Mutating an antibody Fv against a Chloroflexota protein

A helix-borne arginine sits at the centre of this binding site, with a phenylalanine a turn away and proline-rich loops on either side. The target is a gamma-butyrobetaine hydroxylase-like N-terminal domain-containing protein from Chloroflexota, and the binder is an antibody Fv. Every structure and binding effect described here is computed, not measured.

Target sequence: MTAPRPKEITLDRTRRMLVVGWQDGHLSEYGWRGLRASCPCAECAGGDENMGRPPDPREFFKTDSPGPRNTLNEVGLVGNYALTLTWGDGHHAGIFNWAFLRGLCPCPQCFPSQSSV

Starting Fv: VH: DVQLQESGPSLVKPSQTLSLTCSVTGDSVEDDLWSWIRKFPGNRLEYMGYVANDDVNGYNPSLKSRISITRDTSKNQYYLDLNSVTTEDTATYYCANDDGDYWGQGTLVTVSA VL: DIVLTQSPATLSVTPGNSVSLSCRASQSIKKNLHWYQQKSHESPRLLIKYAKNLESGIPSRFSGSGSGTDFTLSINSVETEDFGMYFCQQRFNYPDTFGGGTKLEIK

The predicted pose of the binder on its target:
């Protein structure tokens, strides 16, 4: 399964979100705290063996905790296949490839465990 | 220290609704995802679902519309309602934070006529 | 749903000896496998996250290994307090699922 590529990437500082418009027309909105909690680098994943851990959208349903650790200052591209994120505490080690980033999308379409009422 | 405690009836009749309460101390119910897990006779564990902030919840598809997990932040509690129970719902019910770090002691609920 | 198959169902051991418990997933779950211990009349206790990461307060005689579909929990020099049930859990694909458990009992 090949994830679609992003078409547009926006840093929304008012809502503390990263917004990704995908080539397939889907829109993903990622809270900054949830992105930081999901960082796939060895340090954040709890060791080298856990780099590239699978995405879990449930991290985006936890309460925001504003502060330097959870403040997203910069988004960079890695070639044409991933993002790097630079945080207010200086952390920047995680590589968020498109499949991983799309797998994090917490919307009801991408994560259908949510109840529909 | 985070502690969870289940409470509710130990005996429920078939076709009724099983209702349980989890009381949380040492953490705010607003700050995590809170789940219910049950253990059937024979040691089979089943993840039932969770409740999170902003009334977000998610349920195991095997339980479909029979299940409801809700919370009351003013009481620091969250709840399980399981409708239309049968004897196959007899199990020990655990509340836990969704990451699995904290569990209640479990409460046995028997569904019997 | 991802099925986790644990073997053996029961493992009898004399304290001081070492054991290995197996968990096999029906499809790759990468390293998203977690191990719990449950003693009689107690709630489950998380031992290991992500196949090998020992939780705080868990004795170092416990270790985990594996990736993909095959996972192992090892206990070096089993102590009397280690007897009970052991469950693996995956959180790779919703809903989360558990293995059927391995009972570790005194020989």
């Amino acid at each position: 399964m090949t994830a679609p590529r992003p078409k547009e990437i926006t840093l929304d500082r008012t809502r503390r979100m990263l917004v990704v418009g995908w080539q397939d027309g889907h829109l993903s909105e990622y809270g900054w705290r949830g992105l930081r909690a999901s960082c796939p680098c060895a340090e954040c994943a709890g060791g080298d063996e856990n780099m590239g851990r699978p995405p879990d959208p449930r991290e985006f349903f936890k309460t925001d905790s504003p502060g330097p650790r959870n403040t997203l200052n910069e988004v960079g591209l890695v070639g044409n296949y991933a993002l790097t994120l630079t945080w207010g505490d200086g952390h920047h080690a995680g590589i968020f490839n498109w499949a991983f980033l799309r797998g994090l999308c917490p919307c009801p379409q991408c994560f259908p465990s949510q109840s529909s009422v | 220290d985070v502690q969870l405690q289940e409470s509710g009836p130990s005996l429920v009749k078939p076709s009724q609704t099983l209702s349980l309460t989890c009381s949380v101390t040492g953490d705010s119910v607003e700050d995590d995802l809170w789940s219910w897990i049950r253990k059937f006779p024979g040691n089979r564990l089943e993840y039932m679902g969770y409740v999170a902030n902003d009334d977000v919840n998610g349920y195991n598809p095997s339980l479909k519309s029979r299940i409801s997990i809700t919370r009351d932040t003013s009481k620091n509690q969250y709840y399980l309602d399981l409708n239309s129970v049968t004897t196959e719902d007899t199990a020990t019910y655990y509340c836990a934070n969704d990451d699995g770090d904290y569990w209640g002691q479990g409460t046995l609920v028997t569904v019997s006529a | 749903d991802i099925v986790l198959t644990q073997s053996p169902a029961t493992l009898s051991v004399t304290p001081g000896n070492s054991v290995s418990l197996s968990c096999r997933a029906s499809q790759s779950i990468k390293k998203n496998l977690h191990w719990y211990q449950q003693k009689s009349h107690e709630s489950p206790r998380l031992l290991i996250k992500y196949a090998k990461n020992l939780e705080s307060g868990i004795p170092s005689r416990f270790s985990g290994s594996g990736s993909g579909t095959d996972f192992t929990l090892s206990i070096n020099s089993v102590e009397t307090e280690d007897f009970g049930m052991y469950f693996c859990q995956q959180r790779f694909n919703y809903p989360d699922t558990f293995g059927g458990g391995t009972k570790l009992e005194i020989k």

Numbering is sequential along each chain. Binder residues are marked VH or VL, and unmarked residues belong to the target. At the start, the arginine, R58, forms salt bridges with VH D98 and VL D96, while its neighbour F61 lies against CDR-H1 and CDR-H2. Each mutant is made from the parent, the best design so far, and compared with it.

Mutant 1. VL L54R against the parent is a predicted tie in binding. Neither leucine nor arginine at this CDR-L2 position keeps a steady hold on the target, so the new charge apparently has no partner. The parent stays.

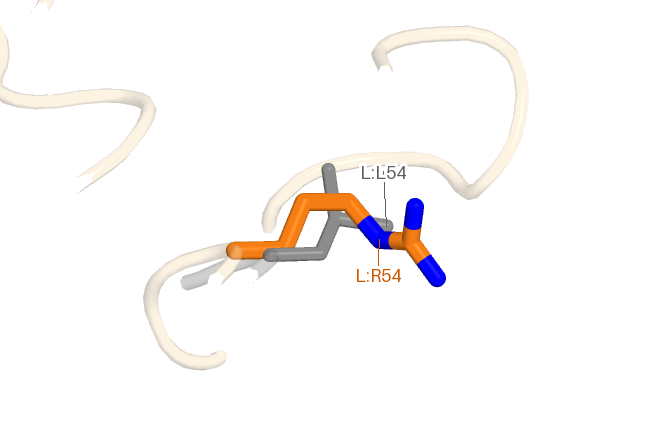
VL L54R, with no target residue near enough to draw; close-ups show the old side chain in gray, the new one in orange and target residues in blue. The close-ups each come from a single predicted structure, whose polar contacts are dashed; a bond that most other predictions lack is treated as absent in the text.

Mutant 2. With VH Y50E included, the binder is predicted to underperform the parent by a wide margin. The CDR-H2 tyrosine rests against R58 and F61 and hydrogen-bonds to S113, whereas the mutant has no reliable modelled placement. Glutamate might seem a match for R58, but it probably cannot replace a ring beside the nonpolar F61. The tyrosine stays.

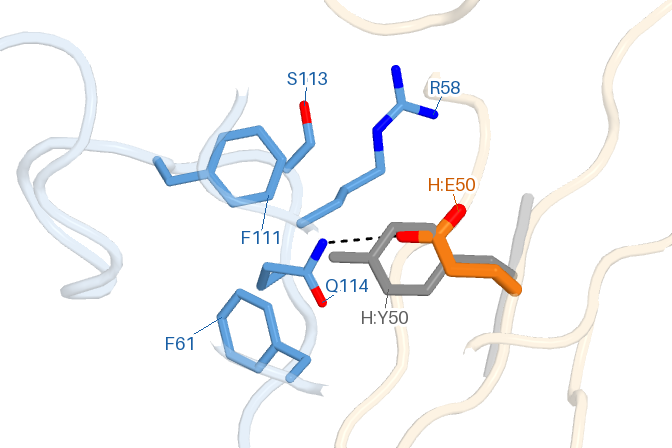
VH Y50E with target R58, F61, F111, S113 and Q114.

Mutant 3. Carrying VH V56F, the binder is severely impaired in predicted binding. Valine in CDR-H2 lies against F61, and a second phenyl ring could in principle stack there. Yet no trustworthy complex emerges, perhaps because the ring is too bulky for the space. The mutation is dropped.

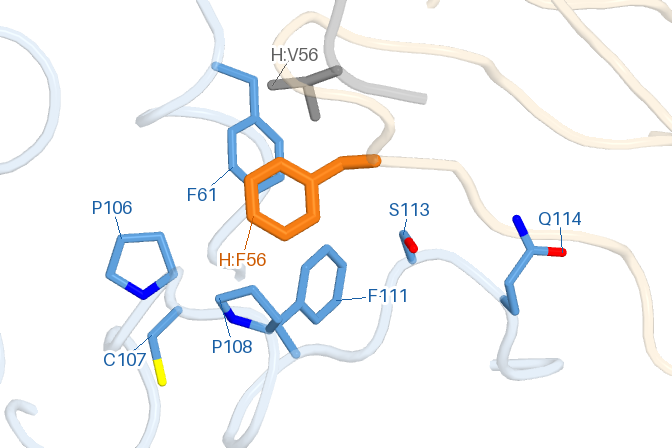
VH V56F with target F61, F111 and surrounding residues.

Mutant 4. The VH D98E, VL Y94D mutant loses much of its predicted affinity, and its position on the target becomes uncertain. In the parent, VH D98 in CDR-H3 pairs with R58, and VL Y94 in CDR-L3 touches R58, F111 and S113. Lengthening the acid may spoil the salt bridge, and trading the ring for aspartate may remove useful packing. Either could be responsible, and neither is kept.

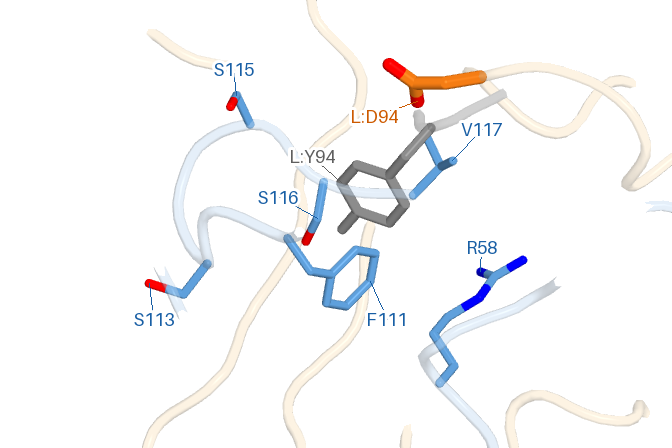
VL Y94D with target R58, F111, S113 and neighbours.

Mutant 5. If the binder undergoes VH V56N, its complex with the target is expected to form more readily. Asparagine lies against F61 just as valine does, so the contacts do not explain the gain. Together with mutant 3, this suggests that a compact, polar side chain suits the position. This mutant becomes the parent.

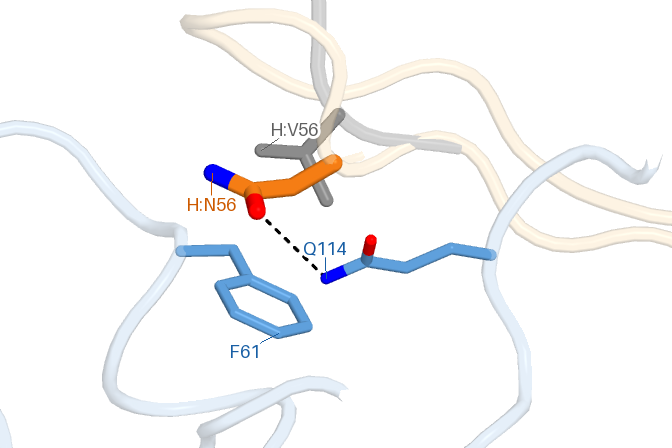
VH V56N with target F61 and Q114.

Mutant 6. VH D31Y with VL N32Y, set against the parent, gives the predicted advantage to the mutant. In CDR-H1, the aspartate only grazes T63, while tyrosine settles against it. In CDR-L1, the asparagine touches P54, while tyrosine covers P54 and P55 and hydrogen-bonds to the P55 backbone. Aromatic rings often pack well on proline, which may help here.

There are apparent costs: VH Y50 leaves R58, VL K31 and VL N53 lose hydrogen bonds to the target backbone, and VH D99 approaches the like-charged D56. The credit cannot be divided from this mutant alone. Both tyrosines are carried forward.

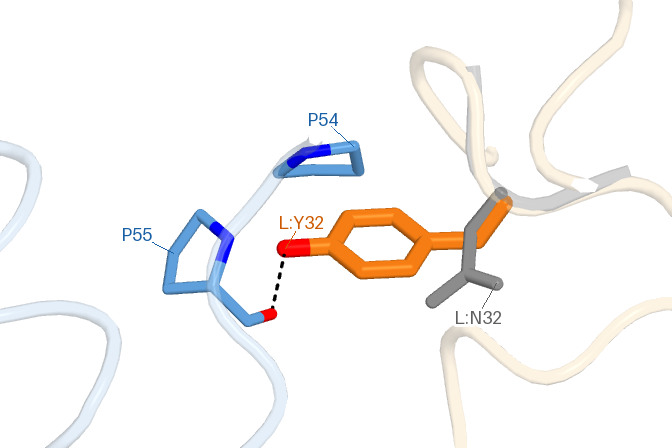
VL N32Y with target P54 and P55, the old binder laid onto the new pose.

Mutant 7. As long as VH A52L and VH D98Y are included, the binder is predicted to fall far behind the parent, with no dependable binding arrangement. The CDR-H2 alanine only brushes F61, and leucine could either fill that gap or crowd it. Tyrosine at VH 98 gives up the charge that pairs with R58. That loss is a plausible cause, though it is not tested alone. Both mutations are discarded.

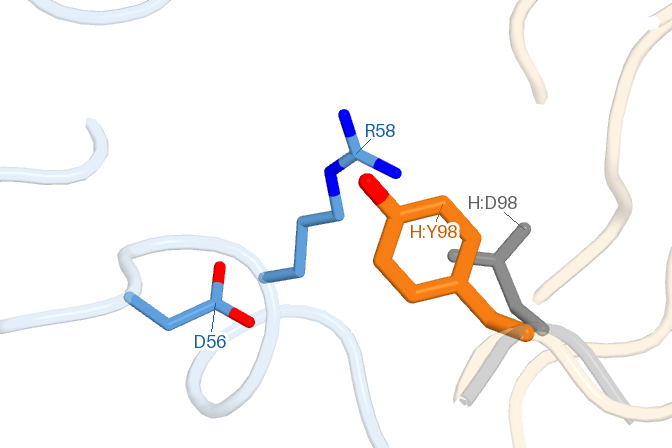
VH D98Y with target D56 and R58, the mutant laid onto the parent's pose.

Mutant 8. Carrying VH Y31N and VH D32S, the binder is greatly weakened in predicted binding and cannot be placed with confidence. These CDR-H1 neighbours serve adjacent target residues, with the tyrosine against T63 and the aspartate in a salt bridge with K62. The mutant removes both ring and charge, which probably loosens this edge of the interface. The parent stays.

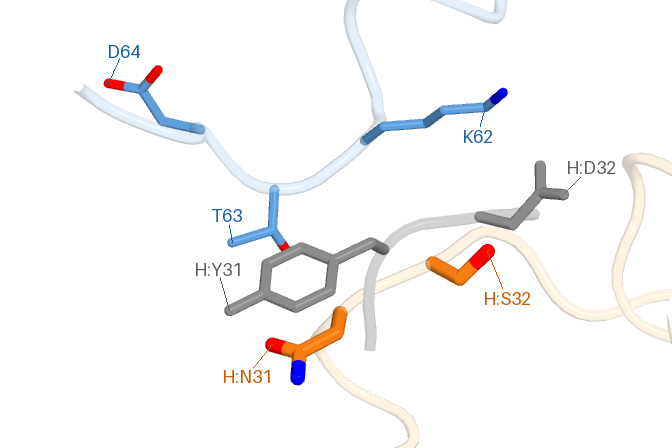
VH Y31N and VH D32S with target K62, T63 and D64.

Mutant 9. The VH N56V, VL Y32N mutant loses predicted affinity. Both mutations restore starting residues. Valine still touches F61, but VL N32 reaches only P54, giving up the packing and backbone hydrogen bond at P55. VL N53 gains a hydrogen bond to N50, apparently too little to compensate. Since mutant 5 already favors VH N56, this does not isolate the value of VL Y32. Neither reversal is kept.

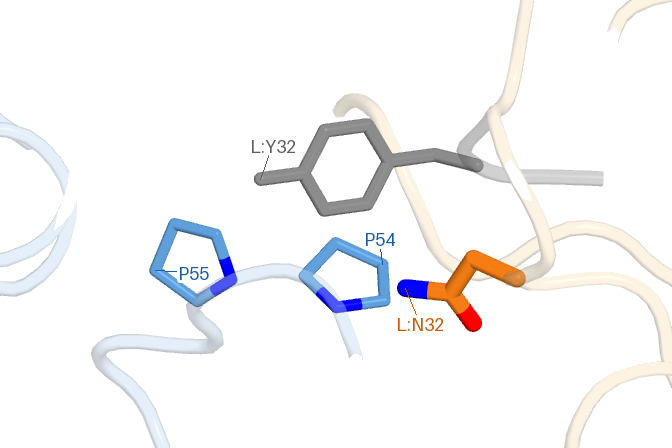
VL Y32N with target P54 and P55.

Mutant 10. If the binder undergoes VH Y31N alone, the complex is expected to form less readily. Asparagine only skims K62 and T63, so the tyrosine's broader contact with T63 seems to matter. The drop is smaller than in mutant 8, which suggests that removing VH D32, the partner of K62, adds to the damage there. VH Y31 stays.

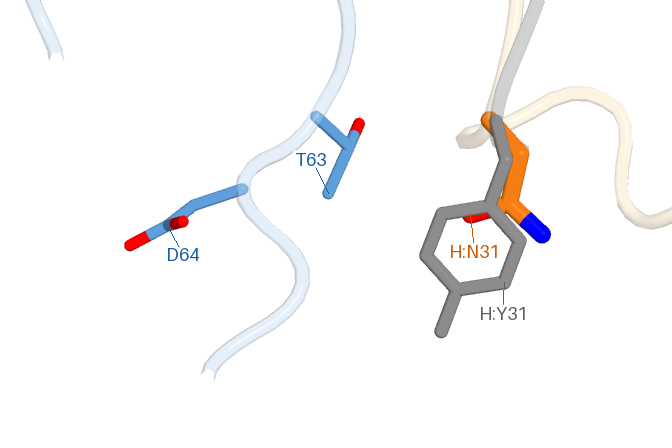
VH Y31N with target T63 and D64.

Mutant 11. VL N53Q with VL D96Y, compared with the parent, leaves the predicted advantage with the parent. In CDR-L2, glutamine turns a faint contact with E49 and N50 into packing and a backbone hydrogen bond at N50. In CDR-L3, tyrosine touches and hydrogen-bonds to R58, but the aspartate's salt bridge is gone. VH Y50 also shifts from F61 to R58, while VH N53 meets F61. The lost charge pairing may outweigh the new contacts, though the mutations are not separated. Both are dropped.

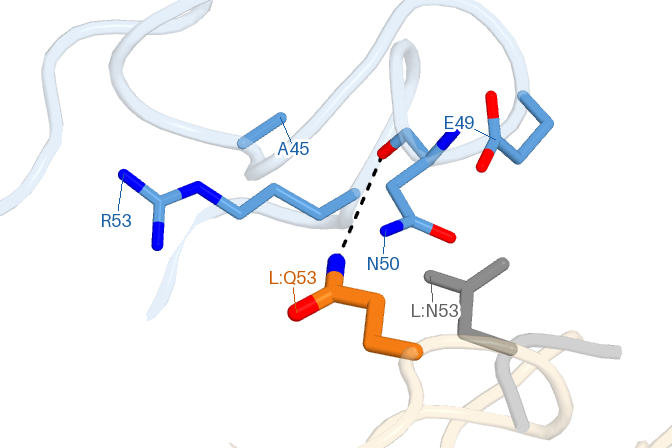
VL N53Q with target A45, E49, N50 and R53.

Mutant 12. With VL Y50N and VL R91Y included, the binder is predicted to trail the parent badly, and no convincing complex is modelled. The CDR-L2 tyrosine lies across R53 and P54, a surface that asparagine is probably too small to cover. The CDR-L3 arginine rests against R58 despite their shared charge. Removing that repulsion looks attractive, but any benefit is invisible in this pair. The parent stays.

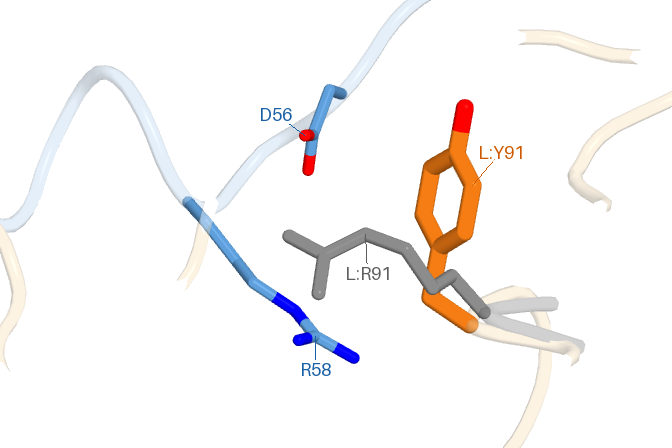
VL R91Y with target D56 and R58, the mutant laid onto the parent's pose.

Mutant 13. Carrying VL N93R, the binder is essentially unchanged in predicted binding. Although the position lies in CDR-L3 among contacting residues, neither asparagine nor arginine engages the target consistently here. The mutation is not adopted.

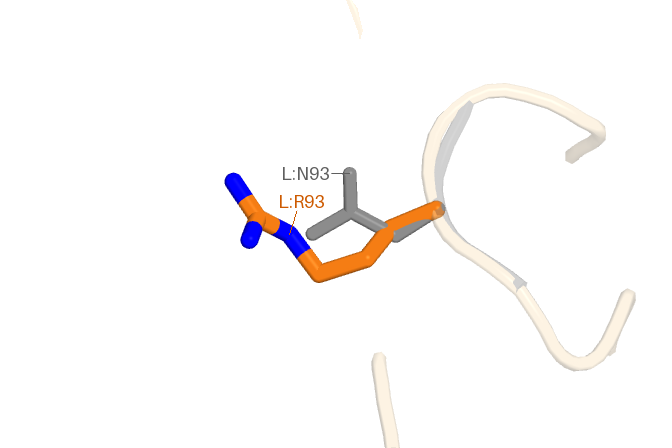
VL N93R, with no target residue near enough to draw.

Mutant 14. The VL Y94R, VL P95H mutant gains predicted affinity. In the parent, VL Y94 now only brushes R58 and P112. Arginine lies along F61, F111, P112 and S113 and hydrogen-bonds to the backbones of P106 and F111, while its own backbone bonds to that of P112. A long side chain with a donor-rich tip plausibly suits this mix of rings and backbone carbonyls.

The proline makes no steady contact and histidine only grazes S113, but replacing proline may let CDR-L3 reshape, so arginine cannot take sole credit. The Fv also shifts on the target: VH N53 meets F61 and hydrogen-bonds to the K62 backbone, and the VL R91 backbone bonds to R58. Both mutations enter the parent.

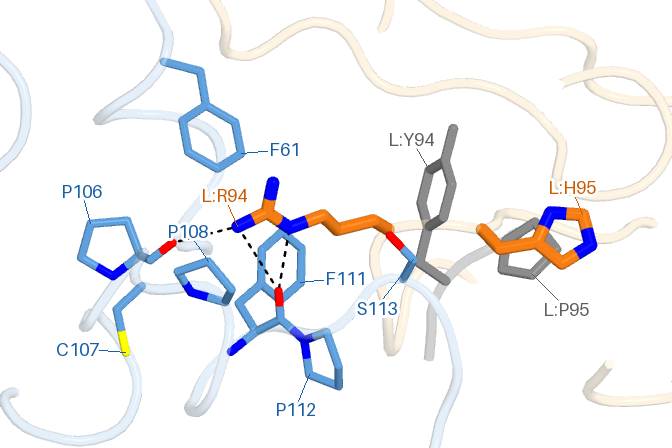
VL Y94R and VL P95H with target F61, P106, F111, P112, S113 and neighbours.

Mutant 15. If the binder undergoes VH D32E and VL L54R, the complex is expected to form about as readily. Glutamate preserves the salt bridge with K62 and adds some packing, which suggests that charge matters more than length here. VL R54 only skims N50, and VL N93 loses its contact with Q114. The parent stays.

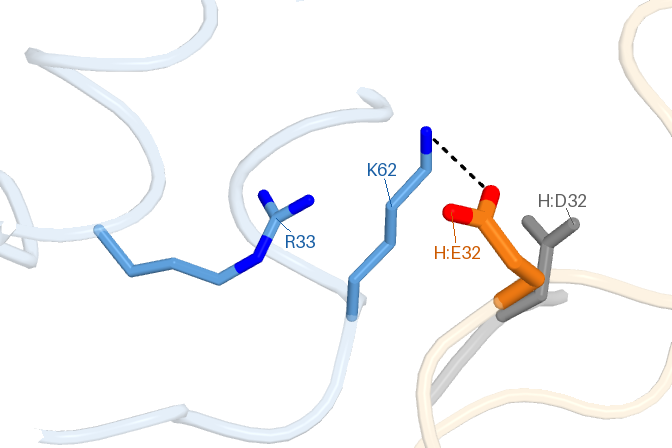
VH D32E with target R33 and K62.

Mutant 16. VH L33K with VL R91K, against the parent, gives a large predicted advantage to the parent, and the mutant's placement is unreliable. The CDR-H1 leucine nestles among R58, F61 and K62, so lysine would put a positive charge beside two others. That is a likely cause, but lysine at VL 91 may also disturb the arginine's fit against R58. Neither is kept.

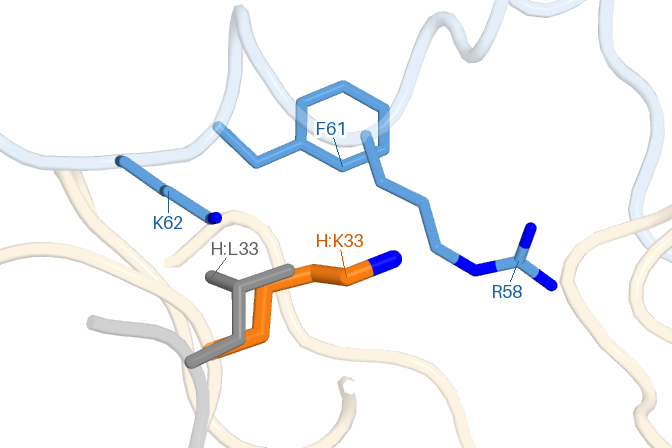
VH L33K with target R58, F61 and K62, the mutant laid onto the parent's pose.

Mutant 17. As long as VH G58A and VL L54R are included, the binder is predicted to track the parent closely. Neither position, in CDR-H2 and CDR-L2 respectively, holds the target before or after. VH Y50 loses touch with F61 at no evident cost. The parent is retained.

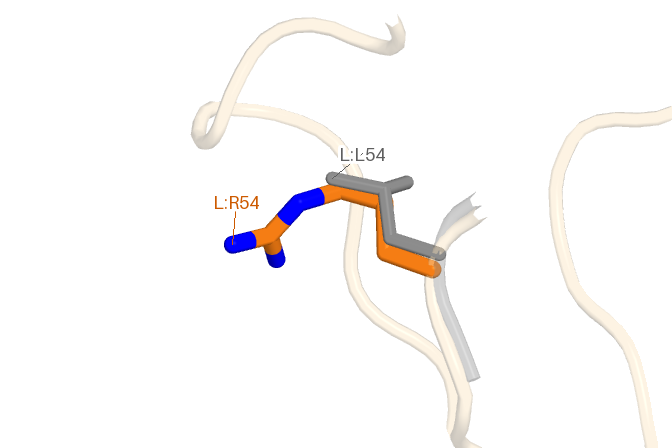
VL L54R, with no target residue near enough to draw.

Mutant 18. Carrying VL N53K and VL R91F, the binder is impaired in predicted binding. VL N53 lies against the target's R53, whereas lysine turns to N50, possibly avoiding a like charge. Phenylalanine at VL 91 removes the repulsion with R58 but hardly reaches it, and the backbone hydrogen bond is lost. Either change could account for the decline, and both are dropped.

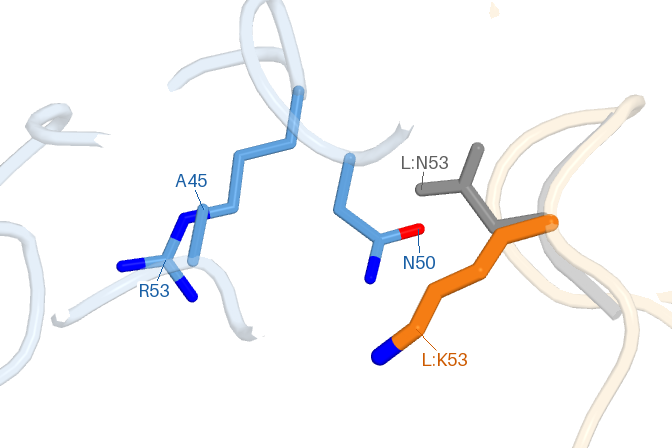
VL N53K with target A45, N50 and R53.

The best design overall is mutant 14, which is predicted to bind far better than the starting Fv. It carries VH D31Y and V56N with VL N32Y, Y94R and P95H.

Final Fv: VH: DVQLQESGPSLVKPSQTLSLTCSVTGDSVEYDLWSWIRKFPGNRLEYMGYVANDDNNGYNPSLKSRISITRDTSKNQYYLDLNSVTTEDTATYYCANDDGDYWGQGTLVTVSA VL: DIVLTQSPATLSVTPGNSVSLSCRASQSIKKYLHWYQQKSHESPRLLIKYAKNLESGIPSRFSGSGSGTDFTLSINSVETEDFGMYFCQQRFNRHDTFGGGTKLEIK

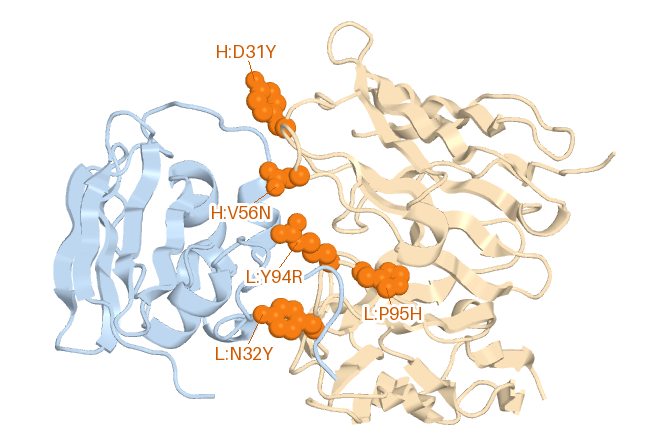
The whole final complex, with the target pale blue, the binder pale orange and side chains that differ from the start as orange spheres.

The predictions favor a binder that meets the target's helical arginine and nearby lysine with acids: VH D98 and VL D96 for R58, and VH D99 and an aspartate or glutamate at VH 32 for K62. Around F61 they favor uncharged side chains, namely leucine at VH 33, tyrosine at VH 50 and compact residues at VH 52 and VH 56, with asparagine best of those tried at the latter. Tyrosines suit the flanks, with VH Y31 on T63, VL Y32 on P54 and P55, and VL Y50 on R53 and P54. The loop from P106 to S113 favors arginine at VL 94, tested only together with VL H95.

The changes to avoid, several of them judged only in pairs, are removing the acids at R58 and K62, putting charge at VH 33 or VH 50, and adding bulk at VH 52 or VH 56. VL R91 is best left in place despite its like charge, since every mutant replacing it is predicted to bind less well. Mutations with little or no reach to the target, such as those at VL 54 and VH 58, bring no predicted gain.